Scientist: The site on our target, a Type III R-M EcoP15I C-terminal domain-containing protein from Bacteroidota, is helical, with greasy side chains lying among charged ones. How does a nanobody cover the first kind while satisfying the second?

The target: MFTNNDTLSLFGKDTVLETWLVKDGYGFGAKVVEIKLKDYTAYSCGKHLYFIEAGINENDMVALLDKYQQEPSFSPENIVVFGYSFNFSQTEMLRKNLFVLRDSKSLKANFDIRY

The starting nanobody: QVQLQESGGGLVQPGGSLRLSCAASGDLSSVNAVGWYRQAPGHQRELVAVKSSSGNTEYTESVKGRFTISRDNARKMVYLQMNSLKPEDTAVYYCNALAIERRAGKLYIYDYWGQGTQVTVSS

Colleague: Every structure and effect on binding here is computed, not measured. Numbering runs sequentially along each chain, without an antibody scheme, and mutations are always in the binder.

Scientist: The first round is I109T, in CDR3. Should it bind worse than the start?

Colleague: Yes, it's predicted to be worse. I109 rests against the target's V62 and L65. Threonine trades that packing for a hydrogen bond to target E58, and the binder's I100 also loses L65. The bond apparently doesn't repay the losses.

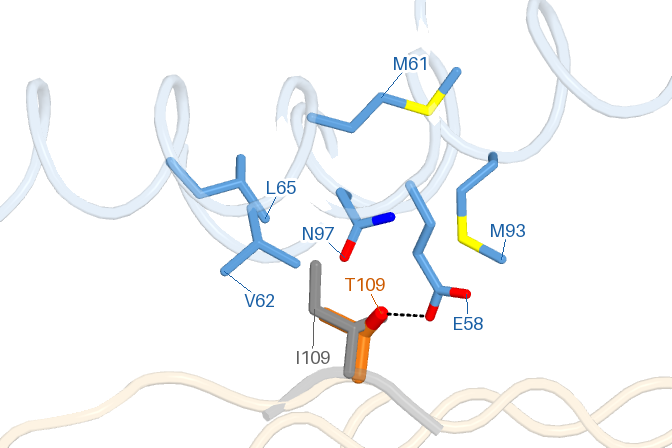
I109T, with the old side chain gray, the new one orange, and target residues including E58, V62 and L65 blue. Each close-up shows one of several predicted models, with close polar atoms joined by dashes; the discussion ignores those that don't recur across predictions.

Scientist: Does it bind better with L98G and D111E, both in CDR3?

Colleague: No, the prediction is far worse. Glycine gives up leucine's contacts with target K96 and N97. E111 keeps the salt bridge to K96 but leaves target M93. Either mutation could be responsible.

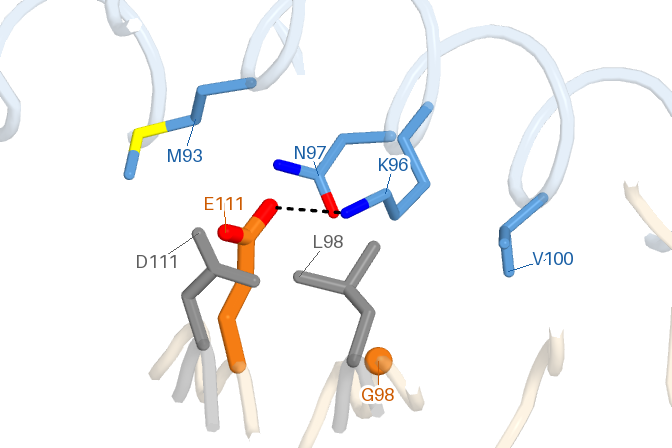
L98G and D111E beside target M93, K96 and N97.

Scientist: Rate L98T alone: positive, negative or null for affinity?

Colleague: Strongly negative, as modelled. Threonine hydrogen-bonds to target K96 but loses leucine's packing, and the binder's framework Y37 lets go of target F88 and E92. Bulk at 98 may help seat the wider interface.

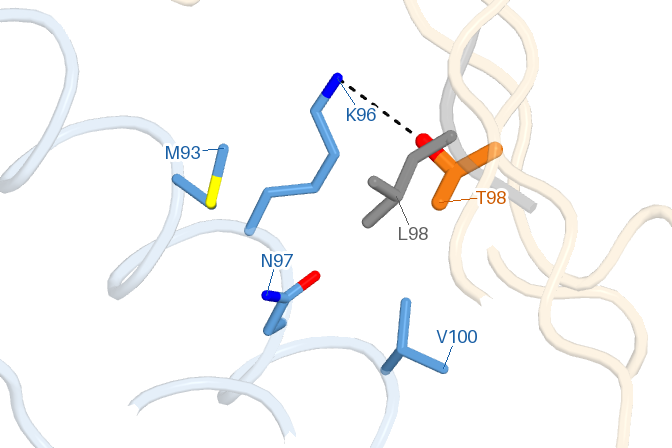
L98T beside target K96 and N97.

Scientist: Should A33F in CDR1 with S54D in CDR2 bind worse?

Colleague: Yes, worse is the expectation. F33 keeps alanine's contact with target F99 and adds K96. But S54 hydrogen-bonds to target D103, and aspartate puts a like charge there instead. Repulsion is plausible, though the pair doesn't isolate it.

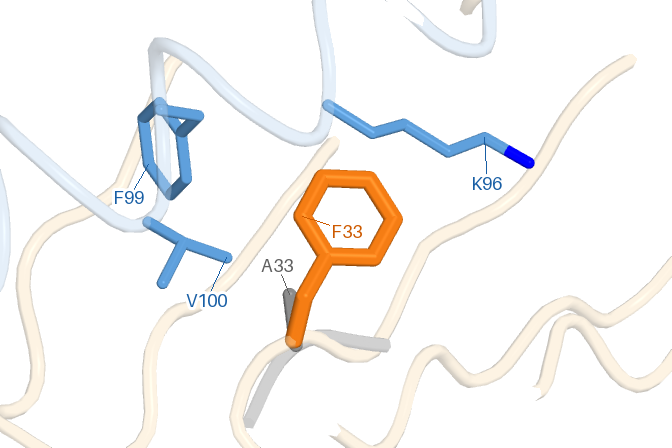
A33F beside target K96, F99 and V100.

Scientist: Is binding better with A33D and L98D?

Colleague: No, it's predicted to be far worse. A33 touches target F99, and L98 touches target K96 and N97. The variant has no reliable pose, so I can only suspect the cost of burying carboxylates.

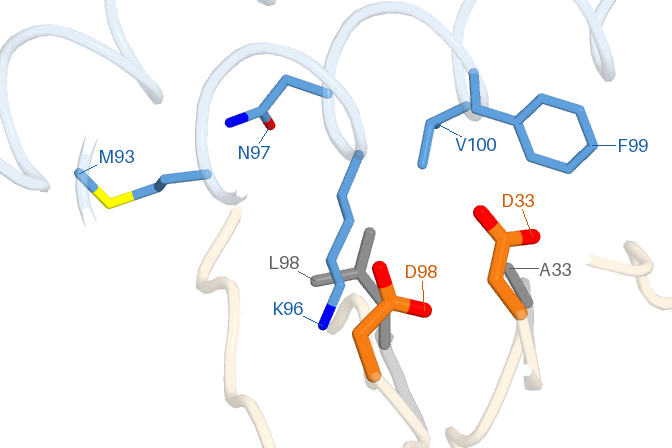
A33D and L98D with target K96, N97 and F99.

Scientist: How would you rate N56L, in CDR2, with L98Y?

Colleague: Positive for predicted affinity, so this becomes the working design. L56 exchanges a hydrogen bond to target D103 for packing against the target's F99, R102 and D103. Y98 lies against target K96 and V100, where leucine meets K96 and N97, and it bonds to the K96 backbone. Both may cover the helix more fully, but I can't divide the credit.

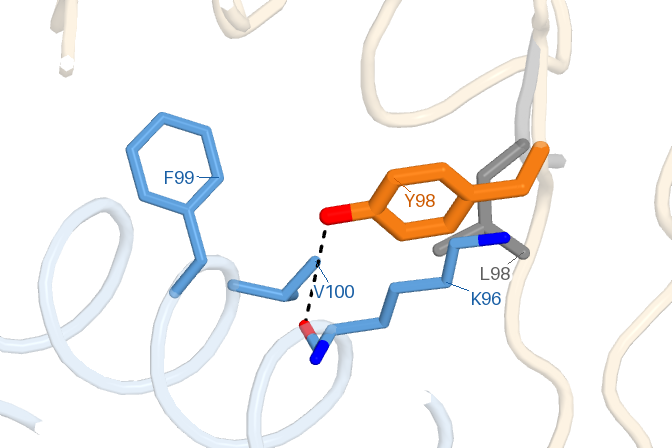
L98Y near target K96, F99 and V100, with the old binder laid onto the new pose.

Scientist: Should I109K bind worse than that working design?

Colleague: Yes, far worse in the prediction. I109 now sits against target M93, whereas lysine only grazes it and its neighbours, forming no salt bridge with target E58. The charge probably sheds water for little return.

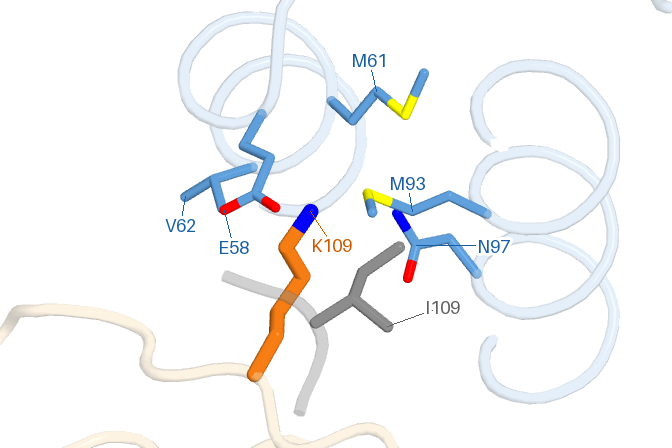
I109K near target E58, V62 and M93, with the old binder laid onto the new pose.

Scientist: Does I109N bind better?

Colleague: No, it's computed to be about the same, so isoleucine stays. Asparagine replaces the contact with target M93 by a hydrogen bond to target N97. That trade seems even, unlike threonine's, though both the partner and the surrounding design differ.

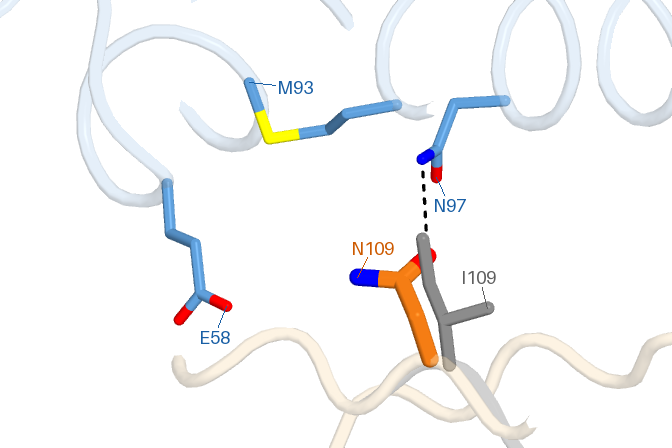
I109N beside target E58, M93 and N97.

Scientist: Positive, negative or null for E58Q, in the binder's CDR2?

Colleague: Null, most likely, by the prediction. The salt bridge to target R102 goes, and glutamine merely brushes target F99. That bridge may be worth little, or shifts in the CDR3 contacts may compensate. We keep glutamate.

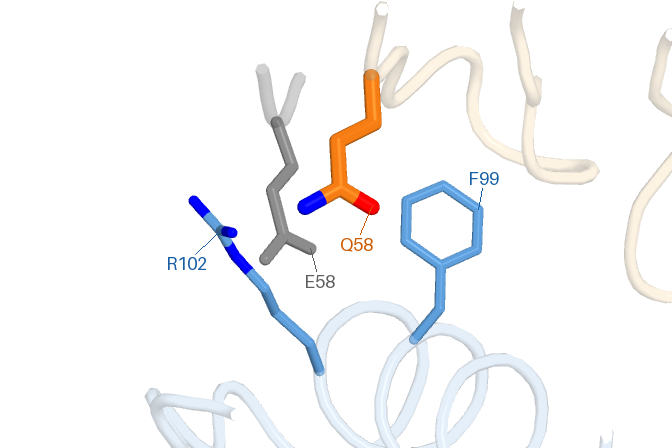
E58Q beside target F99 and R102.

Scientist: Should we expect weaker binding from Y98D?

Colleague: Yes, much weaker, as modelled. The ring covering target K96 and V100 is gone, and no dependable pose emerges. A nearby lysine is apparently not enough to make an acid welcome.

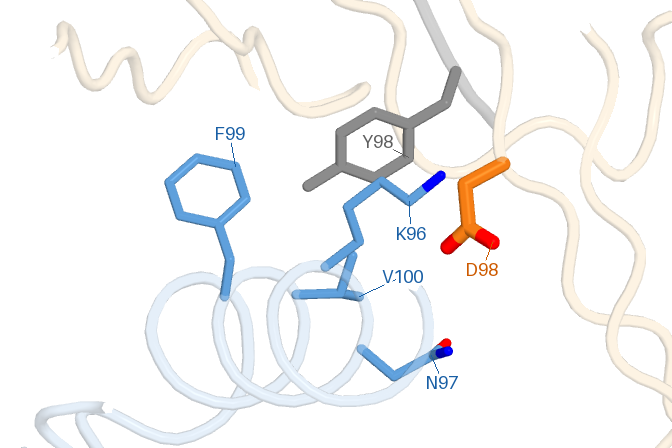
Y98D with target K96, N97 and V100.

Scientist: Does Y98E improve on the working design?

Colleague: No, it's predicted to bind far worse. Glutamate reaches further than aspartate, but it too removes the ring from target K96 and V100. Its placement is too uncertain to read new contacts.

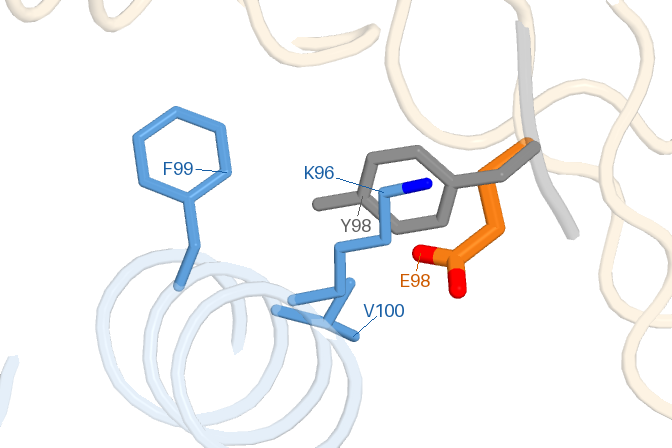
Y98E near target K96, F99 and V100, with the variant laid onto the earlier design's pose.

Scientist: What's your rating for Y98F?

Colleague: Most likely null for computed affinity. Phenylalanine retains the packing on target K96 and V100 without the backbone hydrogen bond, suggesting that the ring matters more than the hydroxyl. Tyrosine stays.

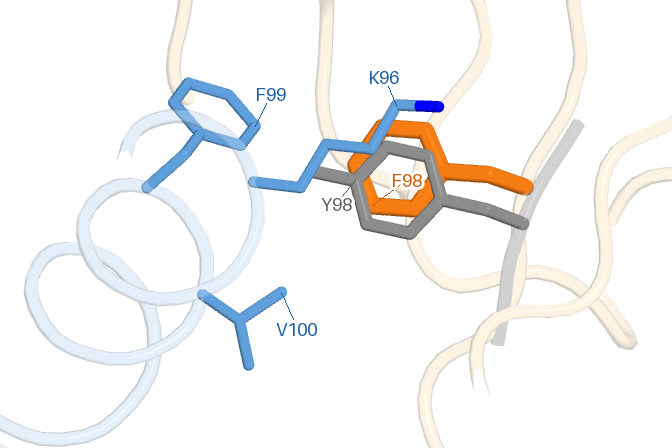
Y98F beside target K96, F99 and V100.

Scientist: Would Y98K bind worse than the working design?

Colleague: Yes, the predicted loss is large. Lysine replaces the ring with a positive charge near target K96, and there's no trustworthy pose. Since acids fail too, lost nonpolar packing is a likelier common cause than repulsion.

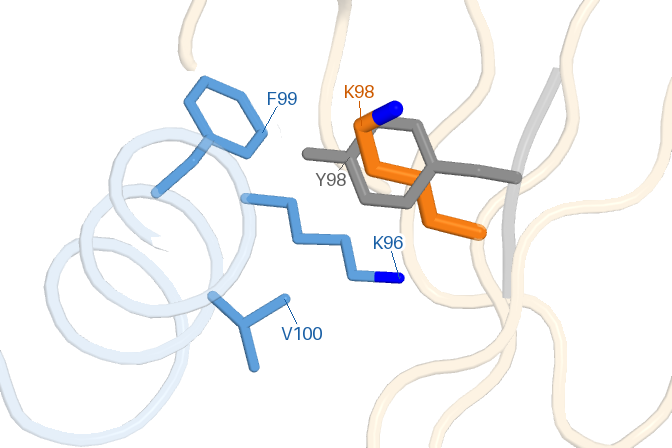
Y98K with target K96, F99 and V100.

Scientist: Does the nanobody bind better with I109L?

Colleague: Yes, it's predicted to, and we carry it forward. Leucine keeps target M93 and also reaches V62. Meanwhile the binder's Y98 moves its hydrogen bond to target N97, and its N96 bonds to target K96. Leucine and isoleucine are the same size, so the different branching probably fits better.

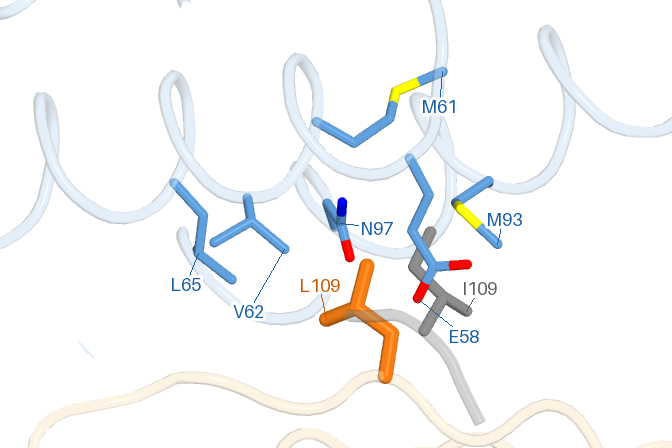
I109L near target V62, L65 and M93, with the old binder laid onto the new pose.

Scientist: Rate A33L for this round.

Colleague: Positive, as modelled, and it joins the working design. Alanine touches only target F99, while leucine spans K96, F99 and V100, presumably filling spare room. The earlier phenylalanine comes paired with S54D, so it doesn't establish a size limit.

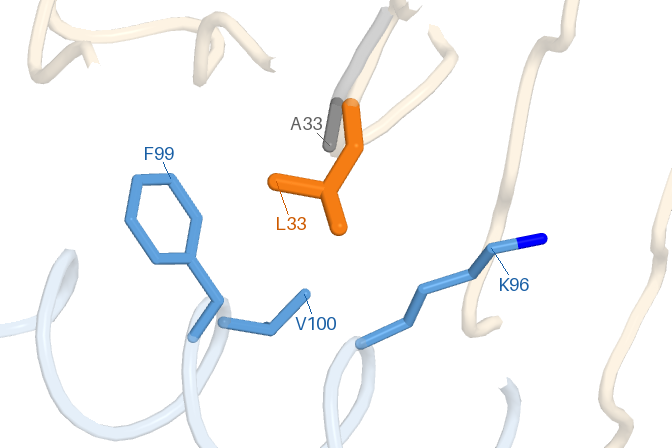
A33L beside target K96, F99 and V100.

Scientist: Should N32L in CDR1 with I100M in CDR3 bind worse?

Colleague: Yes, the expected binding is worse. L32 touches target V100 just as asparagine does. M100 keeps target L65 but loses V100, and the binder's S52 slips off target F99. Thinner packing may explain it, though neither mutation is tested alone.

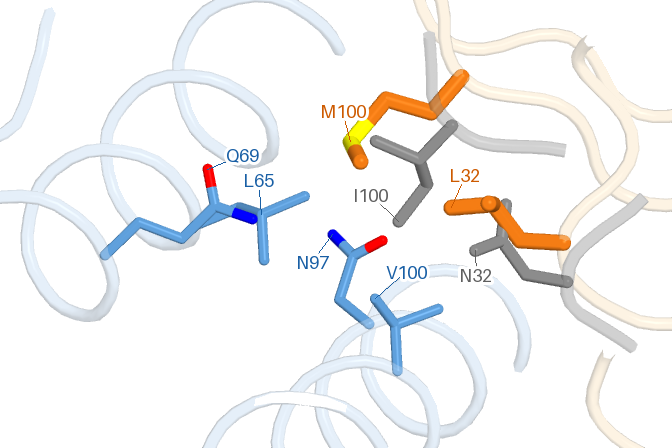
N32L and I100M near target L65 and V100.

Scientist: Which design comes out best overall?

Colleague: The one carrying A33L, N56L, L98Y and I109L. It's predicted to bind far better than the start, with a confidently modelled interface.

Its sequence: QVQLQESGGGLVQPGGSLRLSCAASGDLSSVNLVGWYRQAPGHQRELVAVKSSSGLTEYTESVKGRFTISRDNARKMVYLQMNSLKPEDTAVYYCNAYAIERRAGKLYLYDYWGQGTQVTVSS

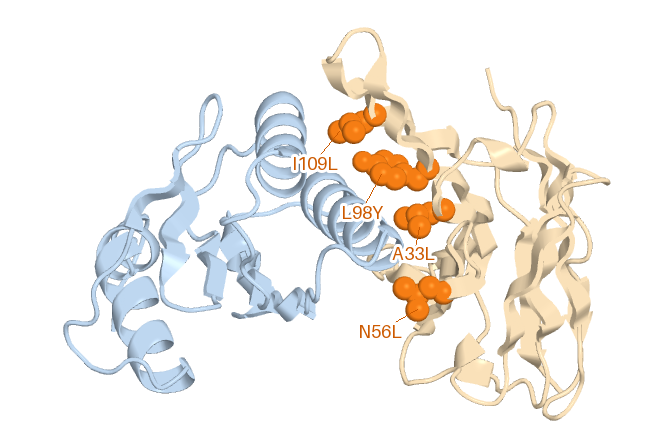
The whole final complex, with the target pale blue, the binder pale orange, and side chains that differ from the start as orange spheres.

Scientist: So what does this target want from a binder?

Colleague: The predictions favor nonpolar cover over the target's K96, F99 and V100. The binder supplies it with leucine at 33 and an aromatic ring at 98, the ring arriving together with leucine at 56. Leucine at 109 suits the patch at target V62 and M93.

Around that core, the binder's Y37, R45 and W113 enclose target F88, and its I100 and L107 cover target L65. Polar partners persist too: binder S52 and S54 with target D103, binder D111 with target K96, and binder R102 with target D66. None of these is tested singly, while the salt bridge from binder E58 looks dispensable.

The predictions disfavor small or charged residues at binder position 98, lysine or threonine at 109, and possibly an acid facing target D103. On this surface, giving up packing for a new hydrogen bond at best breaks even.